# Edits to a nanobody designed against a DNA methyltransferase

The target was an adenine-specific, site-specific DNA methyltransferase from Mycoplasmatota, possibly a single domain of it.

Target sequence: MINLISIKNPNLILEPSSGTGNFYFELIKKYDKNNVKAIEIDKKIAHKNAIIDSYFNTAFKADVIIGNTPYVSFKDIQNKPQSNLLFHKPNLYMFFFEKAIHDLNENGELIFIVPNSILTNTSNKKINEEIYNNF

Starting nanobody, numbered sequentially along the chain: EVQLVESGGGLVQPGGSLRLSCAASGFTFSRASMAWFRQAPGKEREFVAESNPFGILIYGASVVGRFTMSRDDSKNTVYLQMNSLRAEDTAVYYCAALDLDSSSDEFEYWGQGTLVTVSS

Backbone model:
């Protein structure tokens, strides 16, 4: 699982929506725990090492941003994030992607896990343009 | 003329590994997002992985942790390393490209596919 990361010695690995920590606890087996940060908004499911907060309230810069994104329709998003680039009613994972692009250090790695159907029917030119224009 | 040519498919046992390649030509590879999709008999095509030229990777949940996508811009080639293969990974694997400069919202160019069969 964590073999997806190609950077050997990242100064900071950020997991923006860590859940119960299955992925986080694999990360800290390989990387120094002090270099791995995990965020989870839901206090009820957050693992013991998670920062309990909205990813959108945080100000990290990371060499690696990795993890699952929440998949939540716009109308169901609680406390909708601010966005300068996203229009219409985007899914929550799009807001995660927008923020992660800006939170990534130069030459960093961004690795998100998405539902398998998402790009078959929803290839998102705006995400691809945002990626290209900011890197 | 755009061409995407997949290779490396074949028959492999459960738990085995296979590496797919996709050689691209006829467009500016450095400005394209590249992806792998797969389609099993009787099923809809599903997303496997996507890589843009700037180090951003997106994986489908069904393959995360087992498959690794990479690209080599000097060879205009993308790879899919498939580990811990299962019978459910049996499918035709397609390489696809989206020119980031185009007006399209969907992958424009597709290869002819390479068959992966996971069977004992």

All structures and effects on binding were computed predictions, not measurements.

(1) The first variant carried D105E in the binder's CDR3, where the aspartate only grazed target S123 and K125. It was predicted to roughly match the starting design, which remained the incumbent. The longer glutamate packed against target K125, but this contact brought no evident benefit.

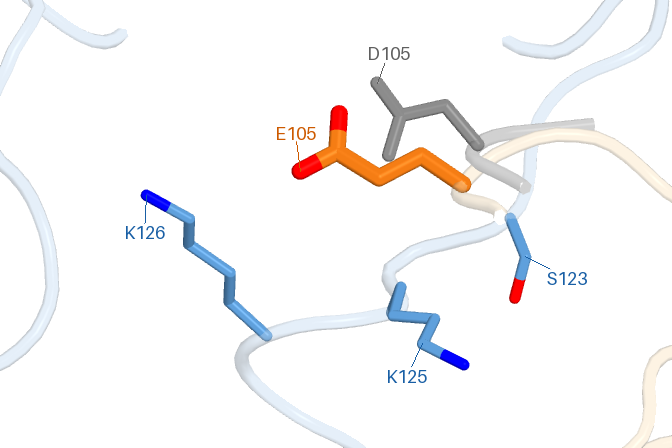
D105E beside target S123, K125 and K126, with the old side chain gray, the new one orange and target residues blue. Here and below, any dashes link polar atoms that lie close in one sampled model; the text follows the consensus of the predictions, so the two can differ.

(2) F54Y and I58F enlarged two CDR2 side chains. Binder F54 had rested against target Y132 and F135, and I58 against target F97 and V114. With these edits, predicted association seemed to deteriorate, and neither was kept. The variant could not be placed reliably on the target. The added hydroxyl or the new ring may have fitted this hydrophobic surface poorly.

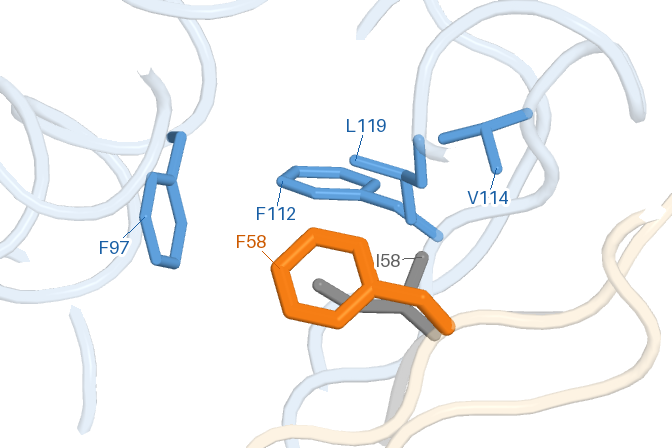
I58F with target F97, F112, V114 and L119.

(3) R31K replaced a CDR1 arginine that lay against target Y132. In this binder, the edit boosted predicted binding, and the variant became the incumbent. The lysine kept the packing and added a hydrogen bond to Y132, suggesting that its compact amine was easier to position there than the broad guanidinium group.

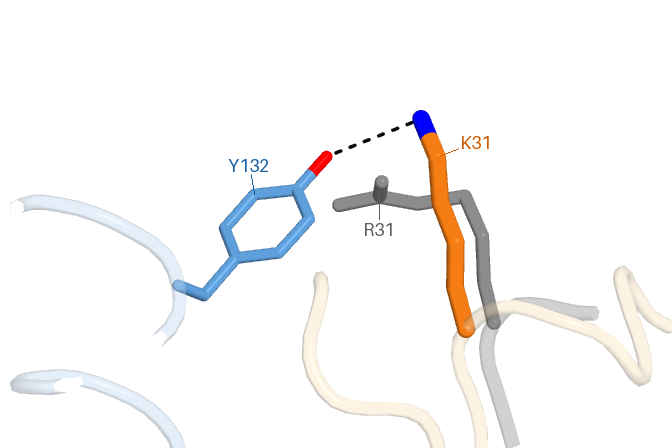
R31K beside target Y132.

(4) L100F and D101E were made together in CDR3. Binder L100 had packed against target N128, while D101 had no consistent partner. The variant was predicted to perform about as well as the incumbent and was not adopted. F100 contacted target N128 and Y132, and E101 just brushed Y132. An aromatic ring therefore appeared tolerable at position 100, at least in this pairing.

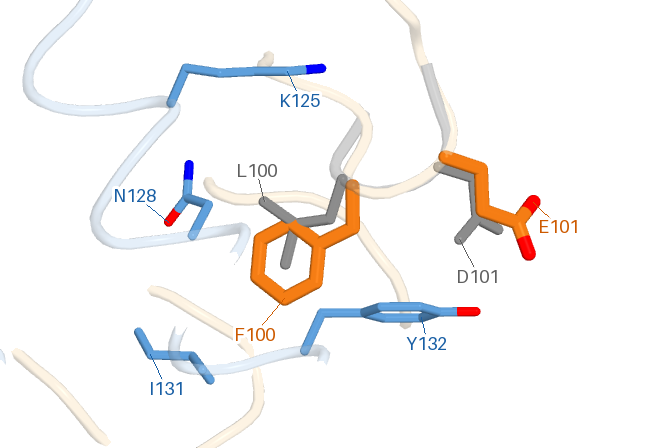
L100F and D101E with target K125, N128, I131 and Y132.

(5) F54L in CDR2 was combined with D101L in CDR3. In the incumbent, F54 touched target I131 and Y132, and D101 still lacked a stable contact. With this pair, modelled association seemed to improve, and both edits were carried forward. L54 lay against target I131 and F135, while L101 packed against Y132. Elsewhere, binder F47 and I58 gained contact with target T122, and binder D105 formed a backbone-to-backbone hydrogen bond with target N121. The leucines may have covered the nonpolar patch around Y132 more effectively, although their contributions were not separated.

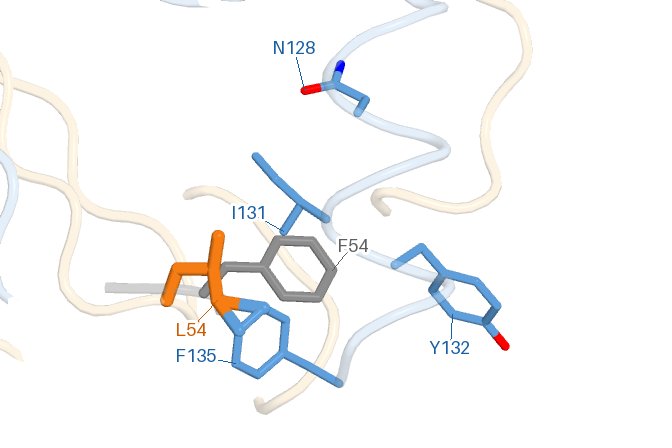
F54L with target N128, I131, Y132 and F135.

(6) I56F changed a CDR2 residue that touched target F97 and L110, and D99R reversed the charge of a CDR3 residue with no regular target contact. Together they greatly boosted predicted binding, giving a new incumbent. F56 reached target I101 and L104 as well as F97 and L110, whereas R99 found no lasting partner. Binder D105 gained packing against target T120 but lost a hydrogen bond to the K125 backbone, and binder I58 lost contact with target F97. Better filling of a hydrophobic patch by the phenyl ring was a plausible cause, but an indirect effect of R99 could not be excluded.

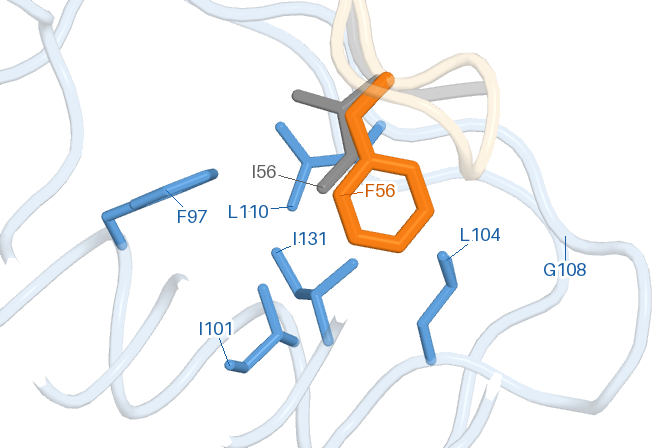
I56F with target F97, I101, L104, G108, L110 and I131.

(7) S33H and E50H placed histidines in CDR1 and CDR2. Binder S33 had only skimmed target N121, whereas E50 packed against and hydrogen-bonded to target N121 and T122, including the T122 backbone. The variant was predicted to underperform the incumbent by a wide margin and was dropped. H33 packed against target N128 and formed a hydrogen bond with it, but H50 held no stable contact. Binder F47 and I58 also lost target T122, and binder L98 lost N121. Removing the carboxylate that anchored this target loop probably outweighed the new bond, though H33 may also have done harm.

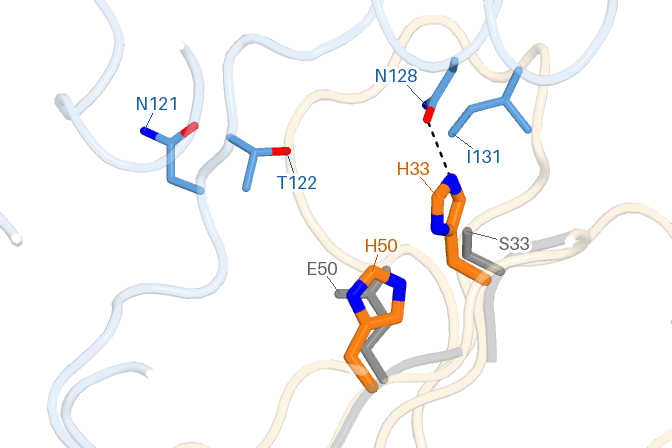
E50H and S33H with target N121, T122, N128 and I131.

(8) K31E and S33Y both lay in CDR1. Binder K31 had packed against target Y132 and donated a hydrogen bond to the F135 backbone, while S33 made marginal contact with target N121. With these edits, predicted association seemed to deteriorate sharply, and the incumbent stood. No dependable arrangement of the complex emerged. Glutamate could not be expected to replace lysine as a donor, and tyrosine may have been too large for the serine's site.

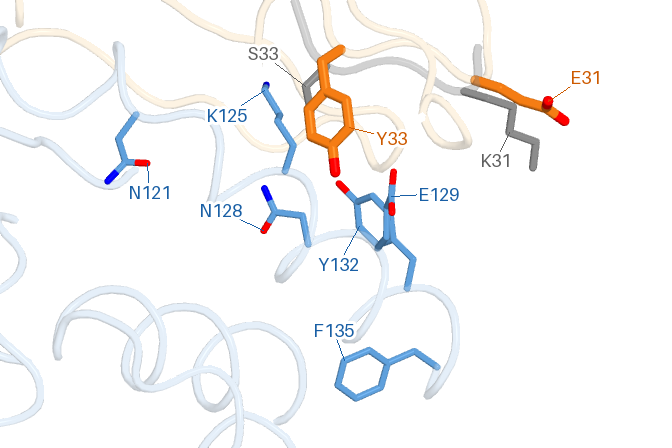
S33Y and K31E with target N121, K125, N128, E129, Y132 and F135.

(9) P53Y replaced a CDR2 proline with no persistent target contact, and L101I altered the CDR3 leucine lying against target E129 and Y132. In this binder, the pair strongly reduced predicted binding and was discarded. The binding geometry was too uncertain for contacts to explain the result. Losing the proline may have reshaped CDR2, or the β-branched isoleucine may have fitted the target helix less well.

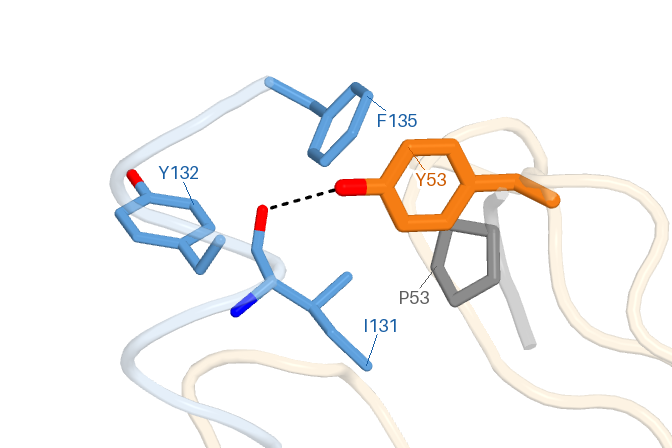
P53Y with target I131, Y132 and F135.

(10) L100V shortened a CDR3 side chain that rested on target N128 and Y132. The variant fell far below the incumbent in the prediction and was not retained. Valine touched the same residues, but packing was lost between binder E50 and target N121, and between binder D105 and target T120. Since phenylalanine had been tolerated in variant 4, the position seemed to need the reach of at least a leucine to keep neighboring contacts seated.

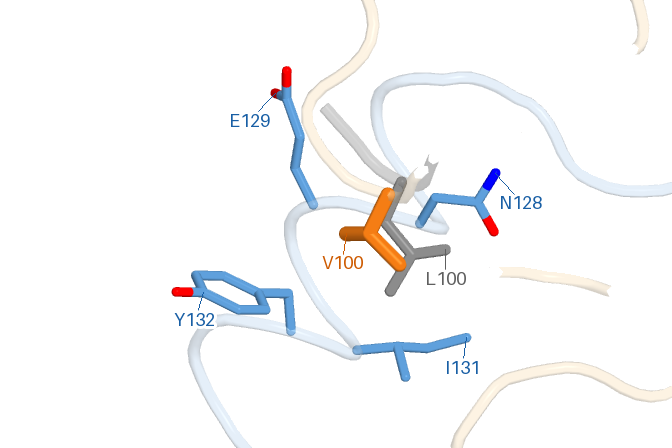
L100V with target N128, E129, I131 and Y132.

(11) L57S and I58P changed adjacent CDR2 residues. Binder L57 had formed backbone-to-backbone hydrogen bonds with target L110 and F112, and I58 had packed against target F112, V114 and T122. With both edits, computed association seemed to deteriorate severely, and the incumbent was kept. The nanobody had no well-defined position on the target. Proline lacks an amide hydrogen and suits β-strands poorly, so it may have disrupted the strand pairing, and the smaller, polar serine may have added to the loss.

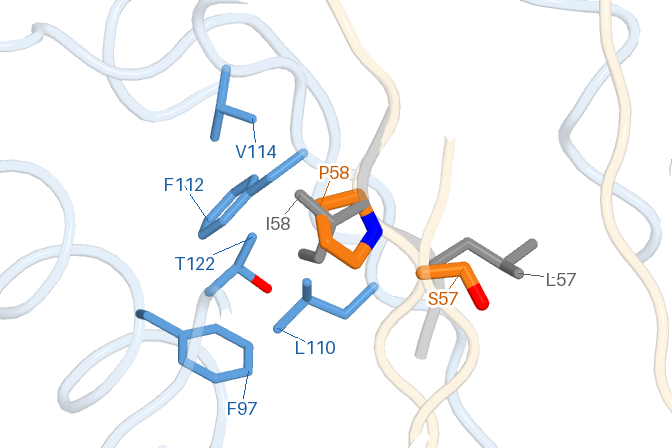
I58P and L57S, overlaid on the earlier design's pose, with target F97, L110, F112, V114 and T122.

(12) L54W enlarged the CDR2 leucine that contacted target I131 and F135. The edit greatly reduced predicted binding and was rejected. Tryptophan touched target Y132 as well, but the nanobody shifted. Binder K31 lost its packing against target Y132, F47 lost target T122, and E50 lost its hydrogen bond to target N121. The indole apparently fitted only by displacing other parts of the interface.

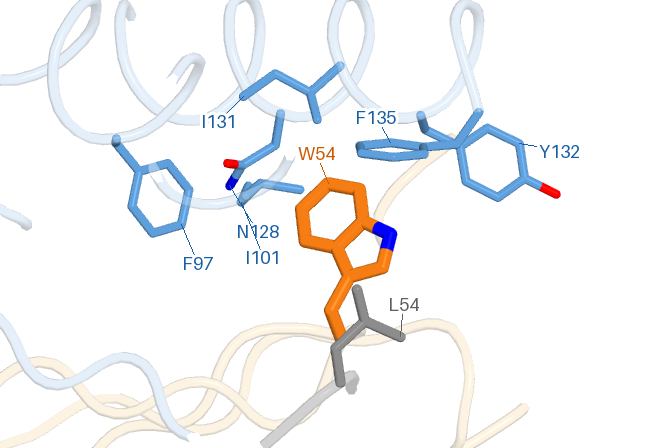
L54W with target F97, I101, N128, I131, Y132 and F135.

(13) F107Y added a hydroxyl to a CDR3 ring that lay against target T120 and N121. The variant was predicted to be about level with the incumbent, which stayed in place. Tyrosine preserved the packing and added a hydrogen bond to N121, perhaps only repaying the cost of removing water from the hydroxyl.

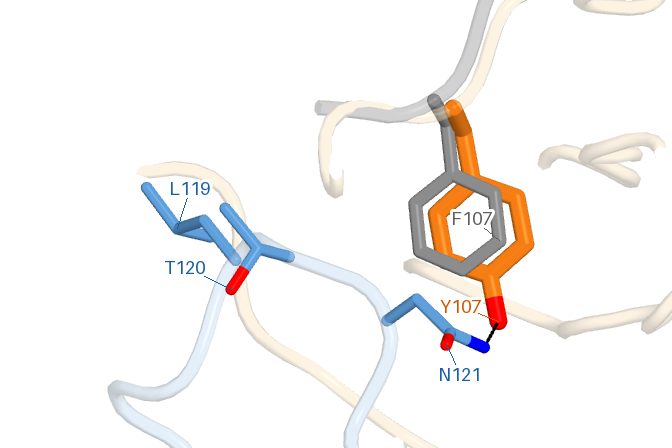
F107Y with target L119, T120 and N121.

(14) E50H in CDR2 was paired with F107H in CDR3. Binder E50 had hydrogen-bonded to target N121 and T122, and F107 had packed against target T120 and N121. With these histidines, modelled association seemed to deteriorate drastically, and neither was carried forward. No trustworthy bound structure was obtained. As in variant 7, loss of the glutamate was the likely cause, although E50H was never tested alone.

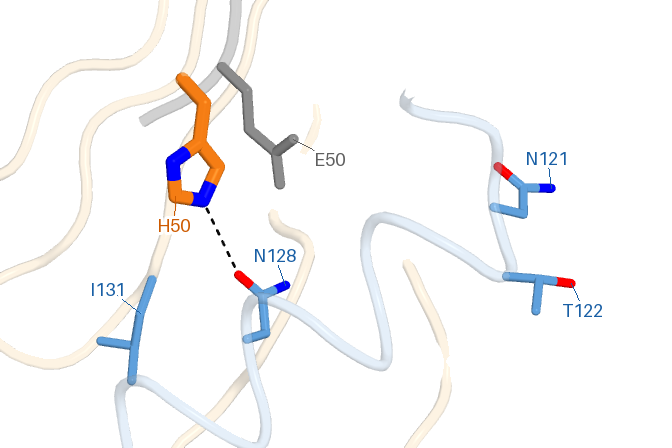
E50H with target N121, T122, N128 and I131.

(15) P53I changed only the CDR2 proline, which had no stable contact with the target. In this binder, the edit sharply reduced predicted binding and was not kept. Isoleucine reached target I131, but binder E50 exchanged its hydrogen bond to target N121 for one to N124, and framework residue F47 lost packing against target N116 and T122. The proline probably mattered for the shape it gave CDR2, consistent with variant 9.

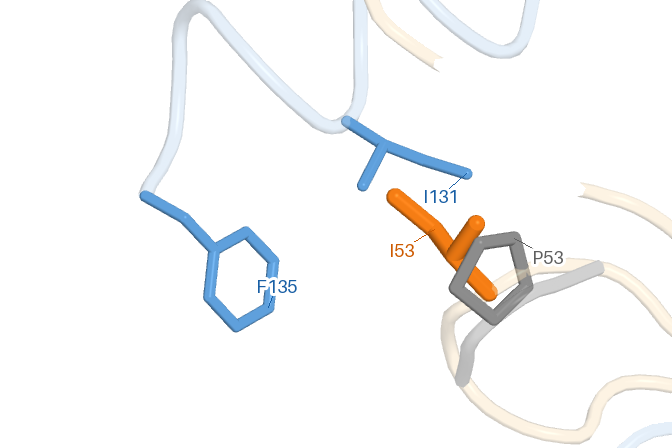
P53I with target I131 and F135.

The best design overall was variant 6, carrying R31K, F54L, I56F, D99R and D101L. It was predicted to bind far better than the starting nanobody, with moderate confidence in the modelled interface.

Final sequence: EVQLVESGGGLVQPGGSLRLSCAASGFTFSKASMAWFRQAPGKEREFVAESNPLGFLIYGASVVGRFTMSRDDSKNTVYLQMNSLRAEDTAVYYCAALRLLSSSDEFEYWGQGTLVTVSS

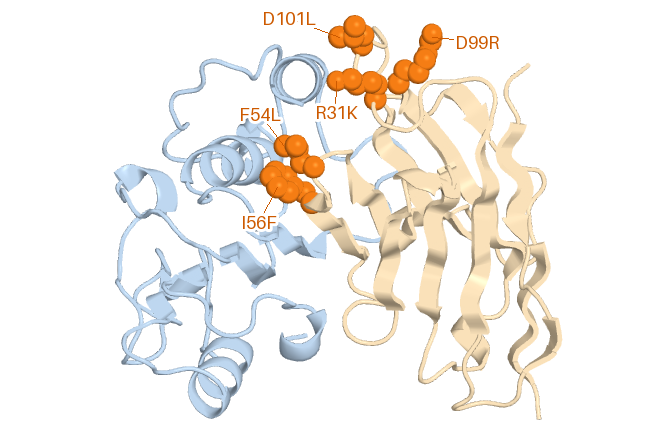
The whole final complex, with the target pale blue, the binder pale orange and side chains that differ from the start as orange spheres.

The predictions favored a binder whose L57, Y59 and A61 paired through their backbones with the target strand from L110 to V114, while framework F47 and S62 held target N116. Beside this strand, they favored hydrophobic side chains of suitable size: phenylalanine at 56 against target F97, I101, L104 and L110, and leucines at 54, 100 and 101 along target N128 to F135. The preferences at 56 and 101 rested on paired edits. The favored polar residues were lysine at 31, near target Y132 and F135, and glutamate at 50 for target N121 and T122. Either phenylalanine or tyrosine served at 107. The predictions argued against replacing binder P53, enlarging 54 to tryptophan or shortening 100 to valine. With less certainty about individual edits, they also disfavored histidine at 50, glutamate at 31, bulky residues at 33, serine at 57, and proline or phenylalanine at 58.